Researcher: The target is the bacterial sulfurtransferase TusA: MRTVDARGLSCPEPVILTKKALEAGESMYQILVDNPTAKENVTRFATHQGYKVSYKEESEDYILTLKK

The starting design is an 84-residue minibinder: SEIEEAKEIVKKIIKVLEKNGMKELAKILKKAKKFEDKEKFYKAVKKVQEELSKKVIEGLEKGDPGIPEALEAAAIILQRILSQ

Where do they meet?

Modeller: Binder helices 3 and 4 cover TusA's Ser10–Cys11–Pro12 loop and two helical stretches, one bearing Glu13, Val15, Ile16 and Lys19, the other Asn41, Arg44, Phe45, His48 and Gln49. All structures and outcomes here are computed, not measured.

Researcher: Binder Ser53, in helix 3, rests against target Cys11 and Pro12. Binder Glu72, in helix 4, touches Ile16 and salt-bridges Lys19. Is S53A+E72Q predicted to bind more strongly or more weakly?

Modeller: Neither, so the start remains the working design. Ala53 and Gln72 keep the packing, but the salt bridge goes, suggesting it is dispensable.

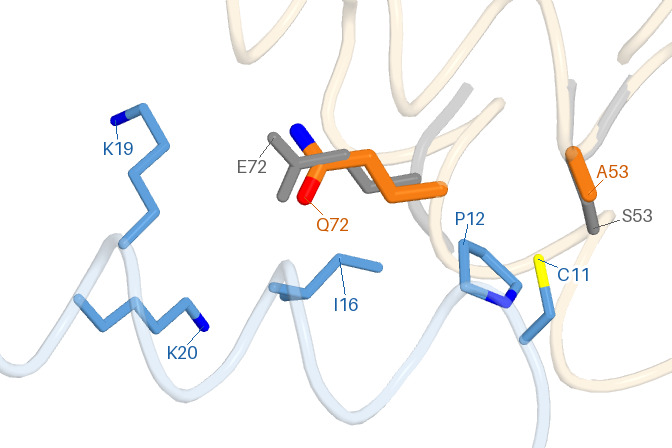
S53A+E72Q near target Cys11, Pro12, Ile16 and Lys19, with old side chains gray, new ones orange and target residues blue. Dashes in these pictures mark polar contacts in a single prediction; only those that persist from model to model count as bonds in the text.

Researcher: K33R+E72Q pairs the same Glu72 substitution with one in helix 2, off the interface. Does recognition improve?

Modeller: Yes, predicted recognition improves, and this becomes the working design. Arg33 makes no steady contact, and Gln72 keeps target Ile16. Binder Val56 gains Pro12 and Leu60 gains Ile16, but they do so in the previous mutant too, leaving the improvement unexplained.

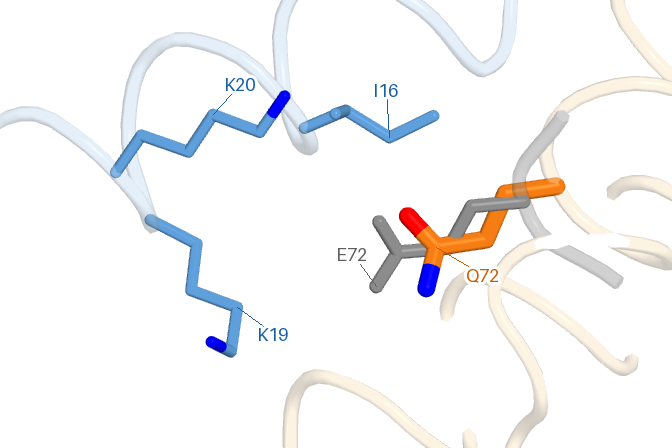
E72Q beside target Ile16 and Lys19.

Researcher: In helix 3, binder Gln49 hydrogen-bonds to the target's Cys11 backbone, while Glu61 salt-bridges Arg44 and touches Phe45 and His48. True or false: Q49K+E61Q would boost affinity.

Modeller: False; predicted affinity falls sharply. Lys49 keeps the backbone bond and Gln61 keeps the packing, but the Arg44 bridge disappears. Losing that charge pair may be costly, though Lys49 could contribute.

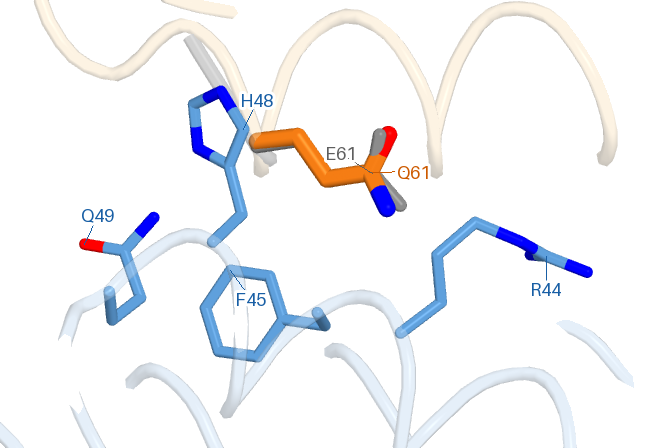
E61Q among target Arg44, Phe45, His48 and Gln49.

Researcher: Binder Pro68, in a loop, has no steady contact, and Gln79, in helix 4, leans on target Ser10. What's P68N+Q79G likely to do to binding?

Modeller: Likely enhance it, and both substitutions join the working design. Asn68 stays off the target, Gly79 only grazes Ser10, and binder Glu61 regains packing against Arg44 that was lost with K33R+E72Q. The helices may settle better, but neither substitution can be credited alone.

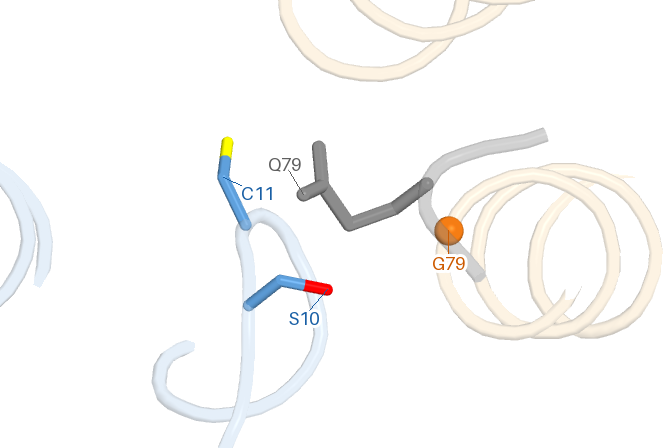
Q79G beside target Ser10 and Cys11.

Researcher: Binder Lys38, in helix 3, lies off the interface, while Ala75, in helix 4, touches target Pro12. Tell me whether K38A+A75G affects binding.

Modeller: It doesn't appear to in the predictions, so neither is kept. Gly75 only brushes Cys11 and Pro12, while binder Ser83 gains a hydrogen bond to Ser10, possibly compensating.

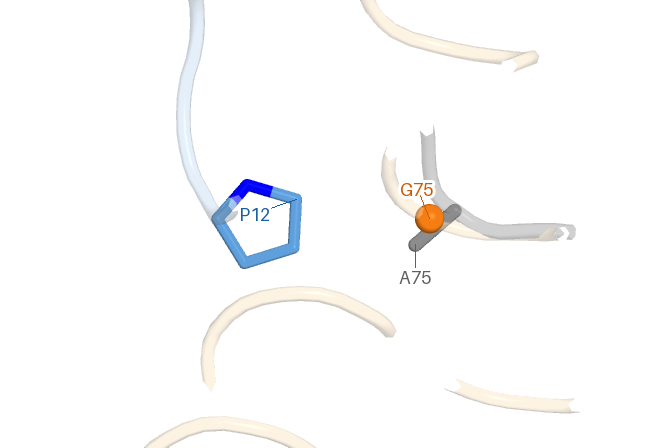
A75G beside target Pro12.

Researcher: A75G+S83N trims that alanine again and replaces binder Ser83, in helix 4, which currently lacks a steady partner. A stronger binder or a weaker one?

Modeller: Neither; predicted binding is equivalent, and the working design stands. Asn83 hydrogen-bonds to target Ser10 as Gly75 loosens its contact with Pro12, perhaps the same trade.

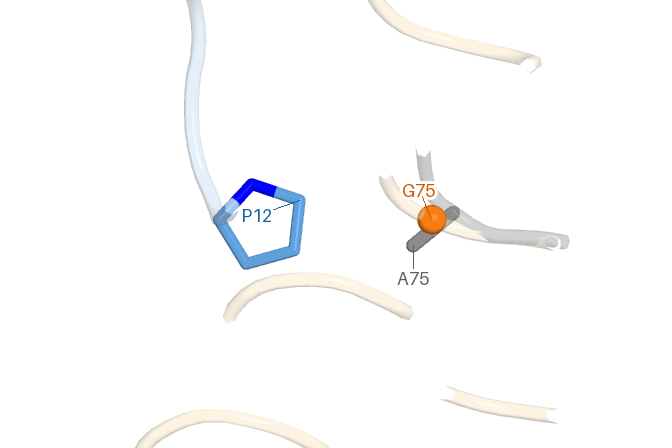
A75G next to target Pro12.

Researcher: In the working design, Ser53 hydrogen-bonds to the target's Cys11 backbone besides packing there, and Leu60, also in helix 3, touches Lys19. Does S53V+L60V improve recognition?

Modeller: No, predicted recognition worsens greatly. Val53 still packs but has no hydroxyl for that bond. Val60 touches Lys19 and Phe45, and binder Ile57 loses Val15. A branched side chain may fit poorly against the target loop, though either valine could be responsible.

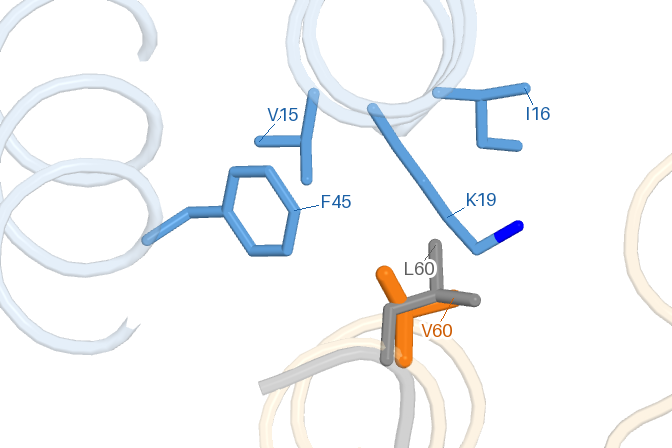
L60V among target Val15, Ile16, Lys19 and Phe45.

Researcher: L60F+E61A replaces the binder's partners for Lys19 and for Arg44, Phe45 and His48. True or false: it would raise affinity.

Modeller: False; computed affinity drops steeply. Phe60 spreads across target Val15, Ile16, Lys19 and Phe45, but Ala61 retains only His48. The wider hydrophobic contact apparently cannot replace the glutamate's charge and reach, or is itself a poor fit.

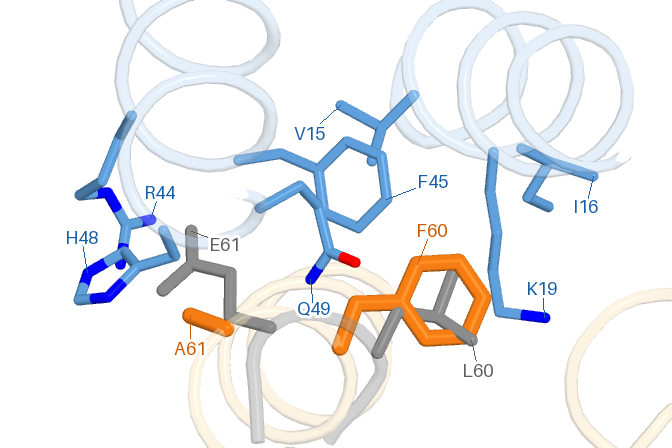
L60F+E61A among target Val15, Lys19, Arg44, Phe45 and His48.

Researcher: Binder Val56, in helix 3, sits against target Pro12, and Glu61 still pairs with Arg44. What's V56Y+E61F likely to do?

Modeller: Likely diminish binding, by a lot. Tyr56 adds Ile16, and Phe61 lies against Arg44 and Phe45 without the salt bridge or His48. Binder Ile57 also loses Asn41. This hints that bulk at 61 is no substitute for charge.

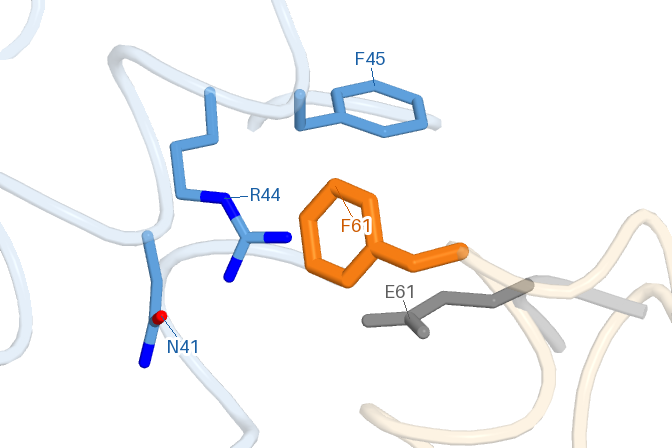
E61F near target Asn41, Arg44 and Phe45, with the old binder laid onto the new pose.

Researcher: Binder Gln49 and Ser53 both hydrogen-bond to the target's Cys11 backbone. Tell me whether Q49F+S53N affects binding.

Modeller: It seems to: modelled binding weakens greatly. Phe49 hardly reaches Cys11, and Asn53 packs against Cys11 and Pro12 without bonding. Losing both polar anchors is a plausible cause.

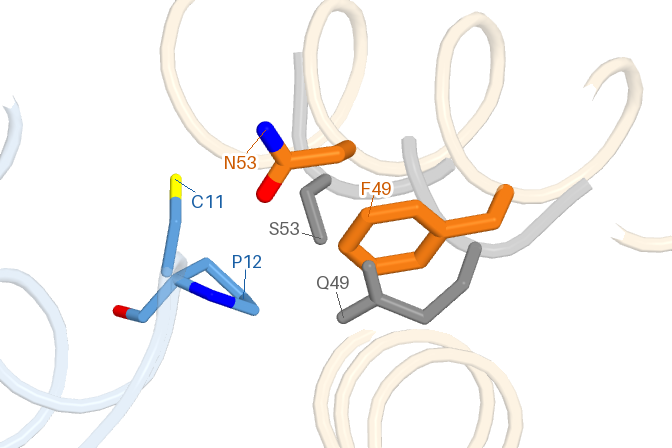
Q49F+S53N beside target Cys11 and Pro12.

Researcher: Binder Ile57, in helix 3, contacts target Pro12, Val15 and Asn41, and Ile76, in helix 4, contacts Glu13 and Ile16. Is the I57E+I76R mutant stronger or weaker?

Modeller: Much weaker, by prediction. Glu57 keeps its neighbours and even hydrogen-bonds to Asn41, but Arg76 loses Ile16 and binder Glu61 loses Phase45. Burying charge against nonpolar surface probably costs more than the new bond returns.

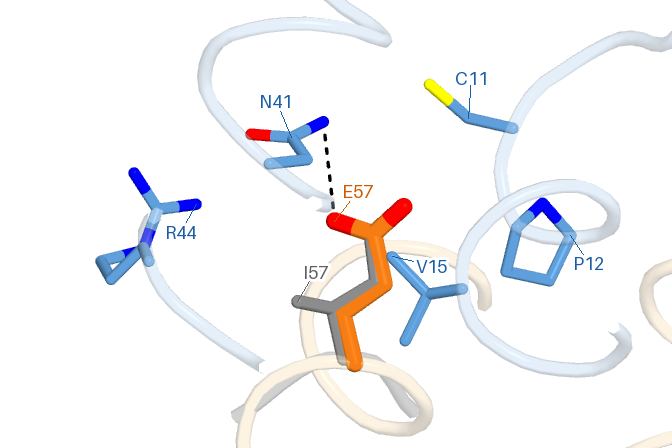
I57E among target Pro12, Val15, Asn41 and Arg44.

Researcher: E39K+Q49H changes a helix 3 position with no steady contact, plus the binder glutamine bonded to Cys11. Does it improve recognition?

Modeller: No; predicted recognition is about unchanged, and the mutant is set aside. His49 preserves the backbone bond, which suggests another polar side chain can do that job.

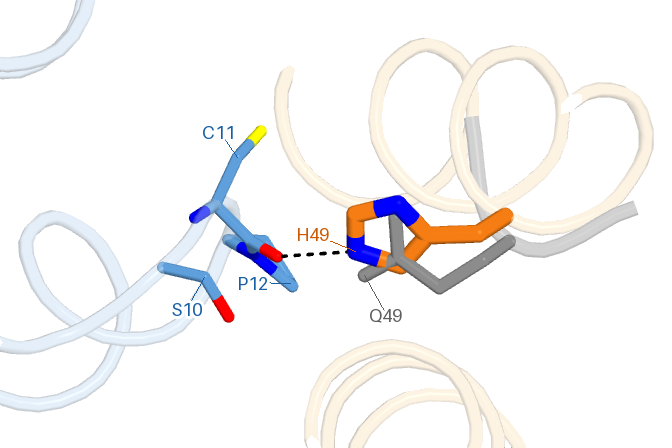
Q49H beside target Ser10, Cys11 and Pro12.

Researcher: E61K+I76F replaces the binder's glutamate at target Arg44 and its isoleucine at Glu13 and Ile16. True or false: affinity would rise.

Modeller: False; expected affinity plunges. The binder cannot be placed reliably, so its contacts are unknown. Repulsion between Lys61 and target Arg44 is one possibility, and crowding by Phe76 another.

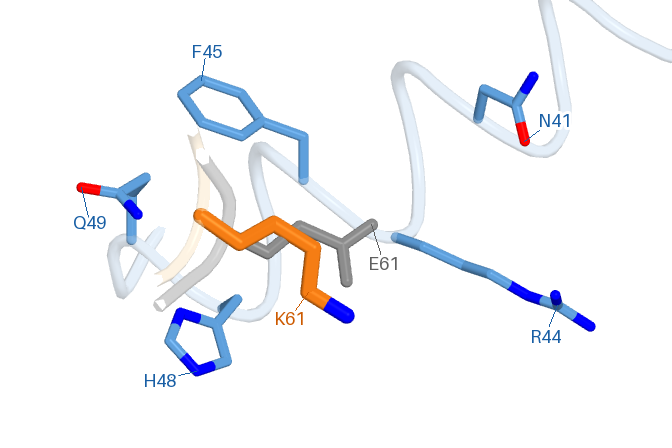
E61K near target Arg44, Phe45 and His48.

Researcher: Binder Ser53 nestles against Cys11 and Pro12, and Gln72 against Ile16. What's S53M+Q72L likely to do?

Modeller: Likely diminish binding severely. No trustworthy arrangement of the complex emerges. Methionine cannot make serine's bond and may be too large there, though Leu72's effect is not separable.

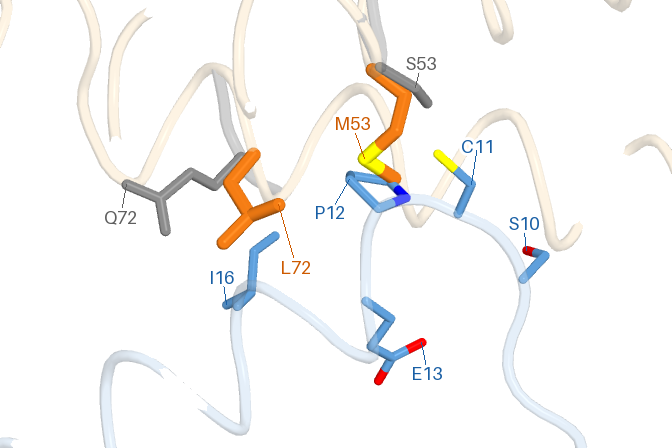
S53M+Q72L near target Cys11, Pro12 and Ile16, with the mutant laid onto the earlier design's pose.

Researcher: Binder Glu58, in helix 3, has no steady partner, while Ile76 touches Glu13 and Ile16. Tell me whether E58D+I76V affects binding.

Modeller: The prediction suggests not, so the working design stays. Asp58 gains a salt bridge to target Arg44, while Val76 keeps Glu13 but loses Ile16. These may cancel, or both may be minor.

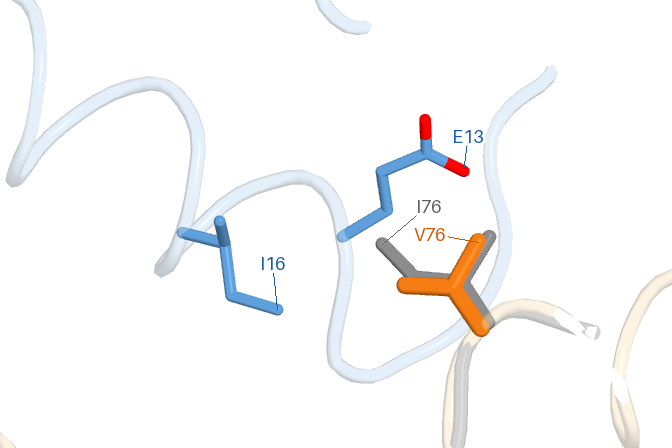
I76V beside target Glu13 and Ile16.

Researcher: S53Y+I57E replaces the binder's serine at Cys11 and Pro12 and its isoleucine at Pro12, Val15 and Asn41. Stronger or weaker?

Modeller: Far weaker in the prediction, with a placement too uncertain to read contacts from. A large ring and a new charge may both be hard to accommodate around target Pro12.

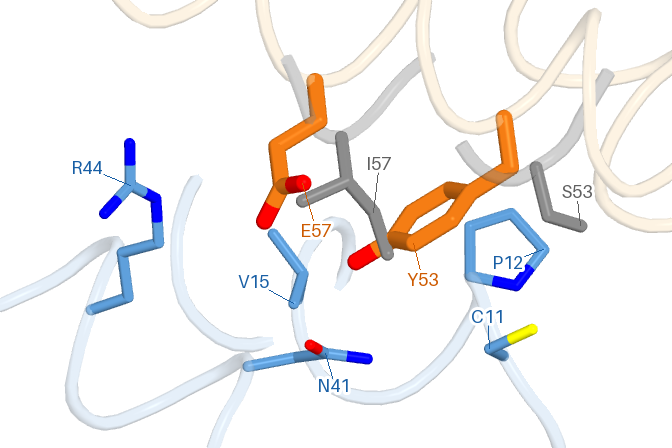
S53Y+I57E near target Cys11, Pro12, Val15 and Asn41.

Researcher: Which design comes out best?

Modeller: The one carrying K33R+P68N+E72Q+Q79G, with a confidently modelled interface and predicted binding far better than the start's: SEIEEAKEIVKKIIKVLEKNGMKELAKILKKARKFEDKEKFYKAVKKVQEELSKKVIEGLEKGDPGINEALQAAAIILGRILSQ

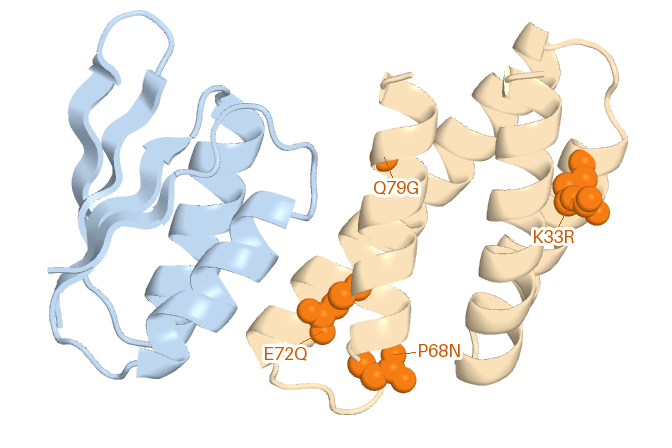
The final complex, with TusA pale blue, the binder pale orange and side chains that differ from the start as orange spheres.

Researcher: What does this target want from a binder?

Modeller: The predictions favor hydrogen bonds to the target's Cys11 backbone, from a small serine at binder position 53 and glutamine or histidine at 49. They favor nonpolar Val56, Ile57, Leu60 and Ile76 on the binder, covering target Pro12, Val15, Ile16 and Lys19, and an acidic Glu61 facing Arg44. Binder Arg80 also pairs with target Glu13, though its importance is untested.

The Lys19 salt bridge and the side chain at binder position 79 look dispensable, and 75 and 76 appear to tolerate trimming. The predictions disfavor enlarging binder residue 53, putting charge at 57 or 76, and removing the acid at 61, even when new contacts appear elsewhere. Because the substitutions come in pairs, each of these preferences is an inference.